# Side-chain swaps in a minibinder against a response regulator transcription factor

The target was a response regulator transcription factor from a Paceibacterota bacterium.

Target sequence: MKKIMIIEDDKELQEMYKINFELAGYKVFQEMDGLEGISTIVDKKPDVILLDINMPNMDGFEFLKVMKNNTSINIPVIVCSDMSDKKTYDKSIEAGAISFLLKVDYSGKELVEKVDRIIKGIDL

Starting binder sequence: MLTPEEIKREKELFEVLRAKVEEFRKEGKSGKEIVELASRYLRALKKHRKNGEDVTVENFEEYLKAL

Nothing was measured experimentally, and all structures and binding effects were computational predictions.

## The region around target N57 to I73 and its periphery

In the first trial, the computed assessment placed E23K far below the parent sequence, here the starting design. Binder E23, on helix 1, had no stable contact with the target, yet the lysine variant could not be placed reliably in the complex. The charge reversal may have disturbed the electrostatics of a helix already rich in lysine and arginine, but the contacts did not explain the loss.

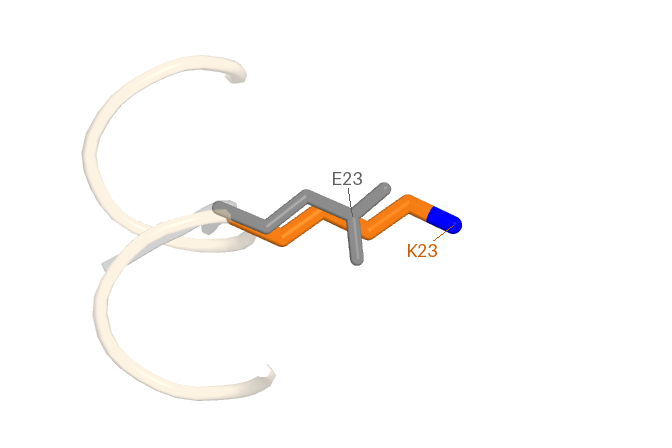
E23K laid onto the parent pose, with the old side chain in gray and the new one in orange; target residues, blue in other close-ups, were too distant to draw. These views use one predicted model apiece and draw its polar contacts as dashes; only those that persist from model to model count as bonds in the text.

Under G31S/S39A/L42K, the predicted interface became much weaker, and the parent sequence was retained. On binder helix 2, G31 had grazed target E62, S39 had hydrogen-bonded to target N70, and L42 had rested against target I38, N70 and I73. The variant had no dependable bound arrangement. Placing a charged lysine among isoleucines was a plausible cause, although its effect could not be separated from those of the other swaps.

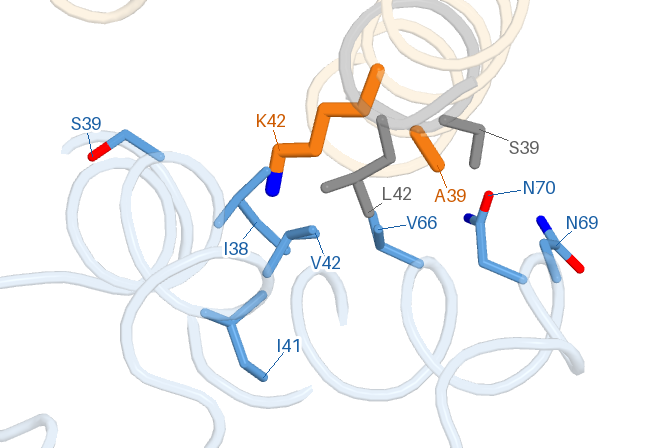
L42K and S39A laid onto the parent pose, beside target I38, S39, I41, V42, V66, N69 and N70.

Against the parent sequence, E22Q/K32E/K46Q was predicted to give a better binder, and all three swaps were carried forward. On helix 2, binder K46 had only brushed target S72, whereas Q46 hydrogen-bonded to target N70 and S72 and lay against I73. Binder Q22 gained a marginal contact with target N57, and position 32 made no lasting contact before or after. A glutamine amide can both donate and accept hydrogen bonds, which probably suited this polar loop, but the trial did not isolate its contribution.

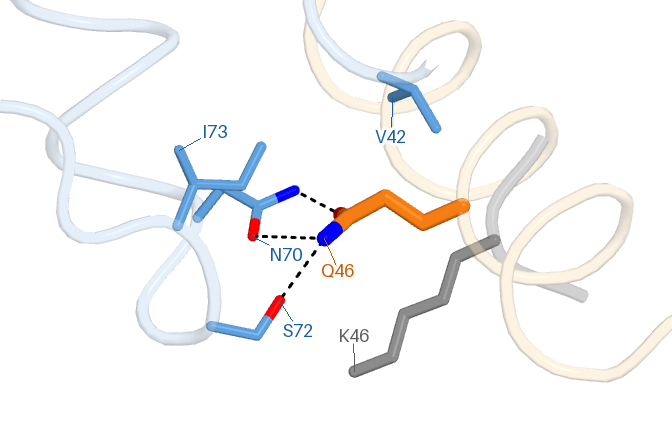
K46Q with target V42, N70, S72 and I73.

When L37A was assessed, the binder outperformed the parent sequence in the prediction and replaced it. Neither leucine nor alanine at this helix 2 position engaged the target consistently, so the contacts offered no explanation. Alanine favors helical structure, and the smaller side chain may also have let the binder's helices settle differently against each other.

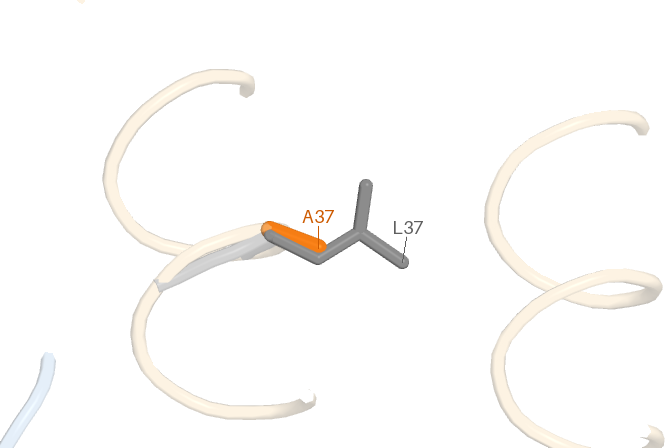
L37A, with no target residue near enough to be drawn.

The next swap evaluated was H48S, and the resulting design was expected to bind about as tightly as the parent sequence. Binder position 48, also on helix 2, had no persistent target contact with either side chain. The exchange of an imidazole ring for a small hydroxyl group apparently mattered little there, and H48 was kept.

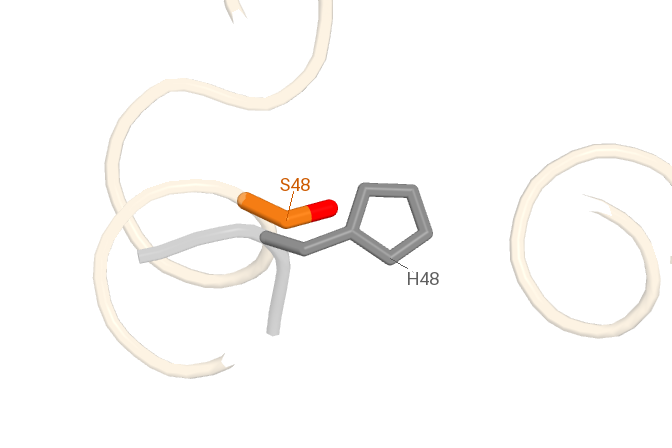
H48S, with no target residue close enough to appear.

## Target L35 to D43 and the binder helices opposite

R18H, when placed in the parent sequence, seemed highly unfavorable to predicted binding and was not adopted. Binder R18, on helix 1, had leaned on target L35 and formed a salt bridge with target E36. With histidine there, no trustworthy pose emerged. Arginine combines a long aliphatic stem with a positive tip, and the shorter, mostly neutral histidine probably could not serve the leucine and the glutamate in the same way.

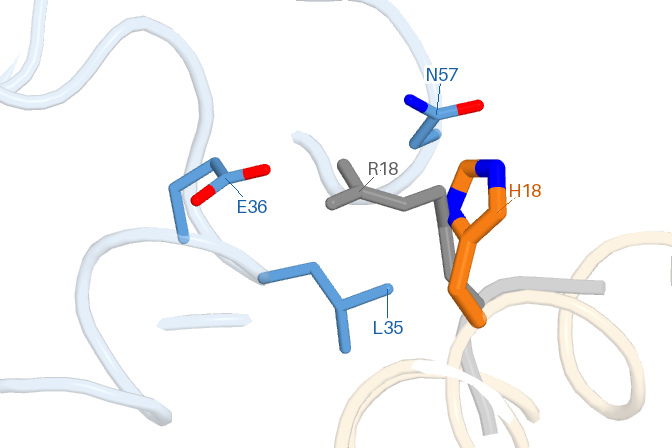
R18H laid onto the parent pose, with target L35, E36 and N57.

The calculations placed A44I above the parent sequence, and the swap was carried forward. Binder position 44, on helix 2, did not touch the target steadily as either alanine or isoleucine. The larger hydrophobic side chain might have improved packing within the binder, but no interface contact accounted for the gain.

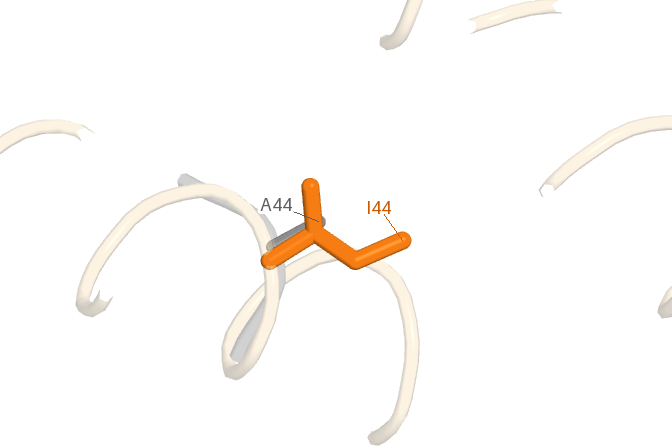
A44I, with no target residue within drawing distance.

With Y41L, the modelled interface became weaker, so tyrosine was retained. Binder Y41, on helix 2, had lain against target I38 and S39, whereas leucine held no regular contact with the target. Binder L45 picked up a contact with target S39, which evidently did not compensate. Since leucine is also hydrophobic, the result suggested that the reach and broad face of the aromatic ring mattered here.

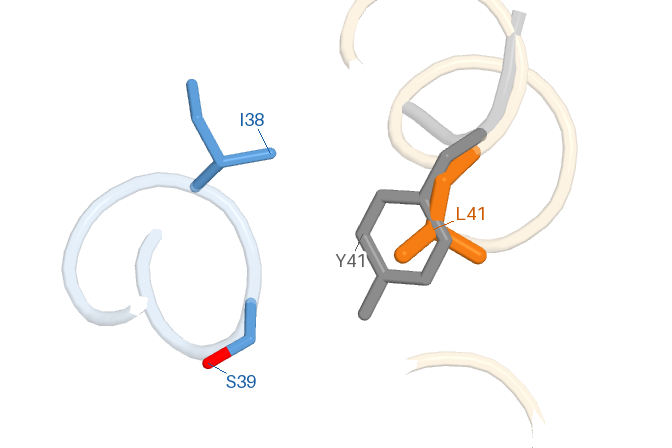
Y41L with target I38 and S39.

Relative to the parent sequence, R18Y/A38W/R49Y was predicted to leave a far poorer binder and was set aside. Binder R18 and R49 had formed salt bridges with target E36 and D43, respectively, while also touching target L35 and V42, and binder A38 had sat against target V66. The variant could not be positioned with any certainty. Tyrosines could not supply the lost positive charges, and tryptophan may have overfilled a space suited to a methyl group. Any of these changes could have contributed.

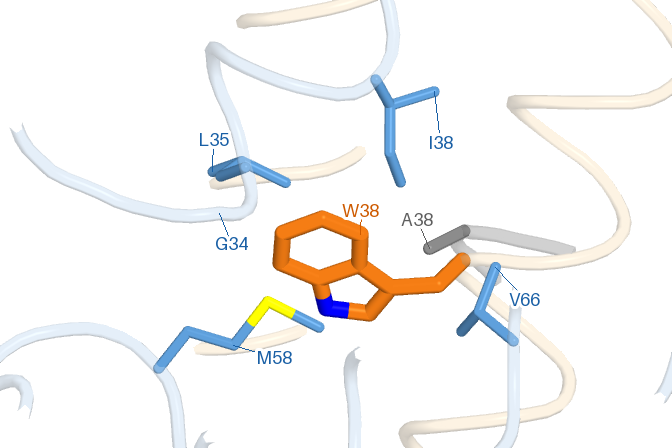
A38W with target G34, L35, I38, M58 and V66.

## The target loops at N57 and N70

On assessment of R25I, the binder fell far short of the parent sequence in predicted binding, and arginine was kept. Binder R25, on helix 1, had donated a hydrogen bond to the backbone of target N57 and formed a salt bridge with target E62. The isoleucine variant yielded no convincing complex. A short, branched hydrocarbon can make neither interaction, so the swap probably removed a polar anchor for this end of the helix.

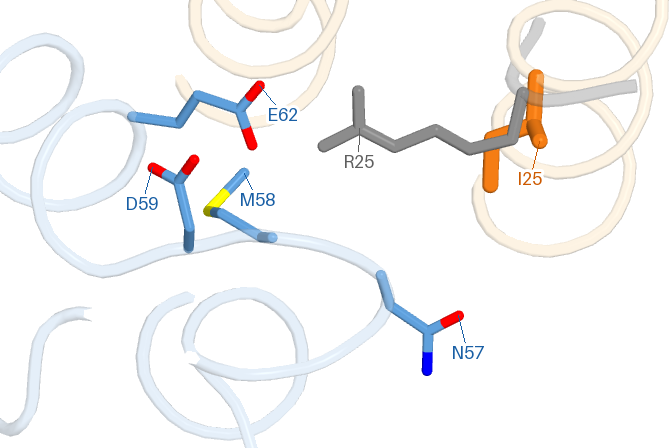
R25I laid onto the parent pose, with target N57, M58, D59 and E62.

The combination evaluated next was R25N/L42W/Q46H, which was modelled as a much looser binder than the parent sequence and was discarded. Binder N25 preserved the hydrogen bond to the target N57 backbone but lost the salt bridge with target E62. Binder W42 kept the leucine's contacts with target I38, I41, N70 and I73 and also reached V42. Binder H46 merely skimmed target S72, giving up the glutamine's hydrogen bonds and its contact with target I73.

Elsewhere, binder I34 came to rest against target E62, and binder S39 lost its hydrogen bond, which in the parent sequence had by then shifted from target N70 to N69. The added packing apparently failed to offset the lost polar interactions, although no single swap could be held responsible.

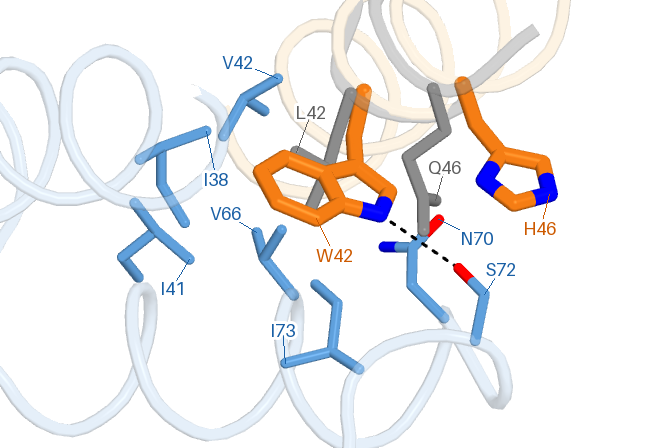
L42W and Q46H with target I38, I41, V42, V66, N70, S72 and I73.

S39T appeared largely inconsequential for computed binding, and the parent sequence stayed as it was. On binder helix 2, threonine maintained the serine's hydrogen bond to target N69 and added some packing against the same residue. The shared hydroxyl group plausibly explained the similar result, with the extra methyl group bringing no clear benefit.

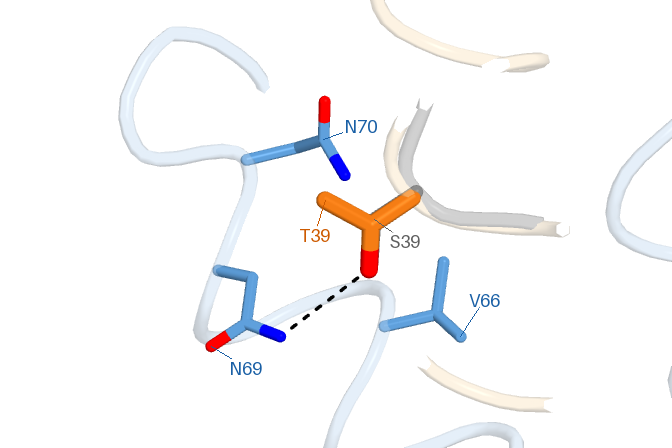
Binder swap S39T with target V66, N69 and N70.

## The target's helical surface and the binder's amino-terminal end

Evaluation of L45S against the target put its predicted binding far below that of the parent sequence, which was retained. Binder L45, on helix 2, had packed against target V42. Serine still touched that valine, but binder Y41 lost its contact with target S39. A small polar side chain was probably a poor partner for valine, and the leucine may also have supported Y41 one helical turn away. The persistence of a contact thus said little about its quality.

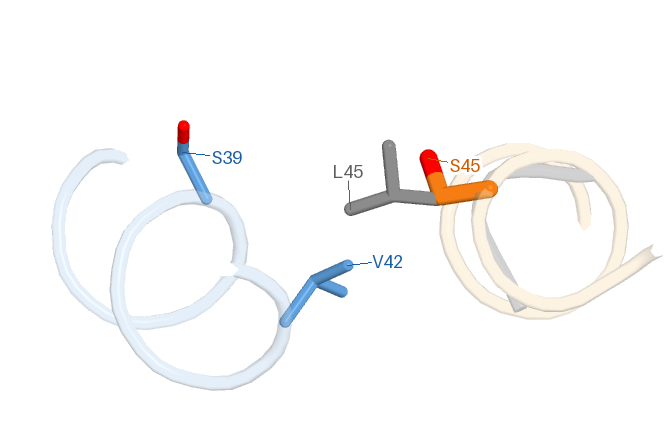
L45S with target S39 and V42.

Under L17N/Q46K/R49L, the interface was computed to become far weaker, and none of the swaps was kept. Binder L17 had contacted target L35, Q46 had engaged target N70, S72 and I73, and R49 had lain across target V42 while pairing with D43. No reliable binding mode was found for the variant. The swaps put a polar amide at a hydrophobic contact, restored the starting lysine beside the loop and removed the charge facing an aspartate. Each was a credible liability, but their shares remained unresolved.

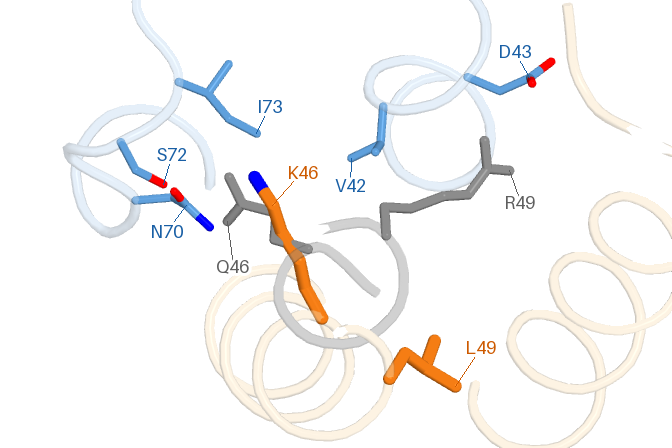
Q46K and R49L laid onto the parent pose, with target V42, D43, N70, S72 and I73.

Compared with the parent sequence, F14E/V35S/A38F was predicted to produce a much poorer binder and was dropped. Binder F14, on helix 1, had covered target L35, E36 and S39. On helix 2, V35 had met target E62, K65 and V66, and A38 had also touched that valine. The variant's placement was too uncertain for new contacts to be assigned. Glutamate may have been repelled by target E36, serine offered less nonpolar surface, and phenylalanine may have crowded target V66. As with A38W, the bulky residue at position 38 was not tested alone.

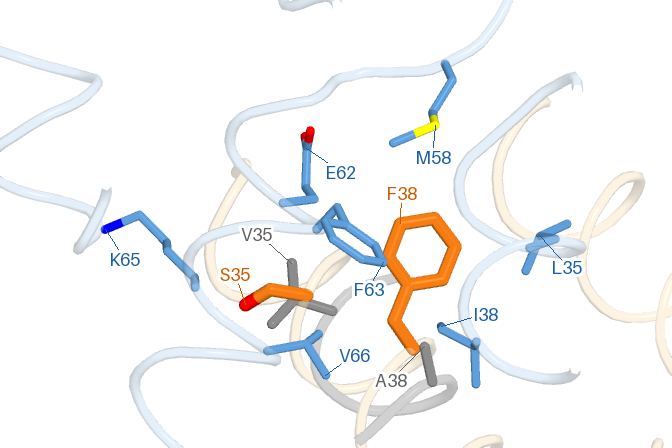
A38F and V35S with target L35, I38, M58, E62, F63, K65 and V66.

When I7E was assessed, the binder performed much like the parent sequence in the model, and isoleucine remained. Binder position 7, early in helix 1, made no sustained target contact in either form. This was consistent with its tolerance of a change from a hydrophobic side chain to a charged one.

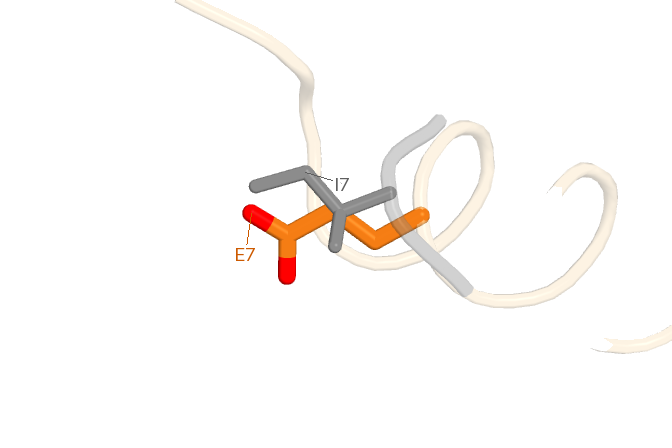
I7E, with no target residue near enough to be shown.

## The interface as a whole

The best design carried E22Q/K32E/L37A/A44I/K46Q. It was predicted to bind far better than the starting design, and its interface was modelled with confidence.

Final binder sequence: MLTPEEIKREKELFEVLRAKVQEFRKEGKSGEEIVEAASRYLRILQKHRKNGEDVTVENFEEYLKAL

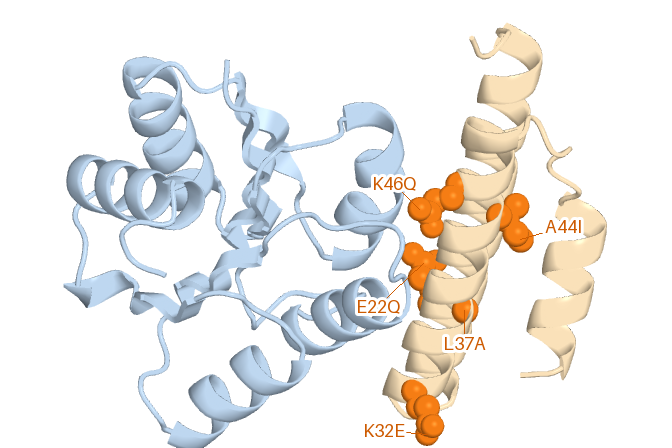
The whole final complex, with the target in pale blue, the binder in pale orange and the side chains that differed from the start as orange spheres.

The predictions favored a hydrophobic center built from helices 1 and 2. Binder F14, L17 and V21 gathered around target L35, V35 and the small A38 met target V66, and Y41, L42 and L45 covered the surface around target I38, V42 and I73. Single swaps supported tyrosine over leucine at position 41 and leucine over serine at position 45. The other hydrophobic preferences rested on contacts or combined swaps and were less certain.

Around that center, the predictions favored long, positively charged side chains, with binder R18, R25 and R49 facing target E36, E62 and D43, respectively. The evidence was most direct for R18 and R25, each of which was replaced alone. Glutamine at binder position 46 appeared to suit the target loop at N70 and S72, while either serine or threonine served at position 39 beside target N69.

The predictions argued against removing these arginines, making the hydrophobic center polar or charged and, more tentatively, placing a large aromatic residue at binder position 38. Positions without target contacts could not be assumed neutral either, since the models favored alanine at 37 and isoleucine at 44 but strongly disfavored lysine at 23.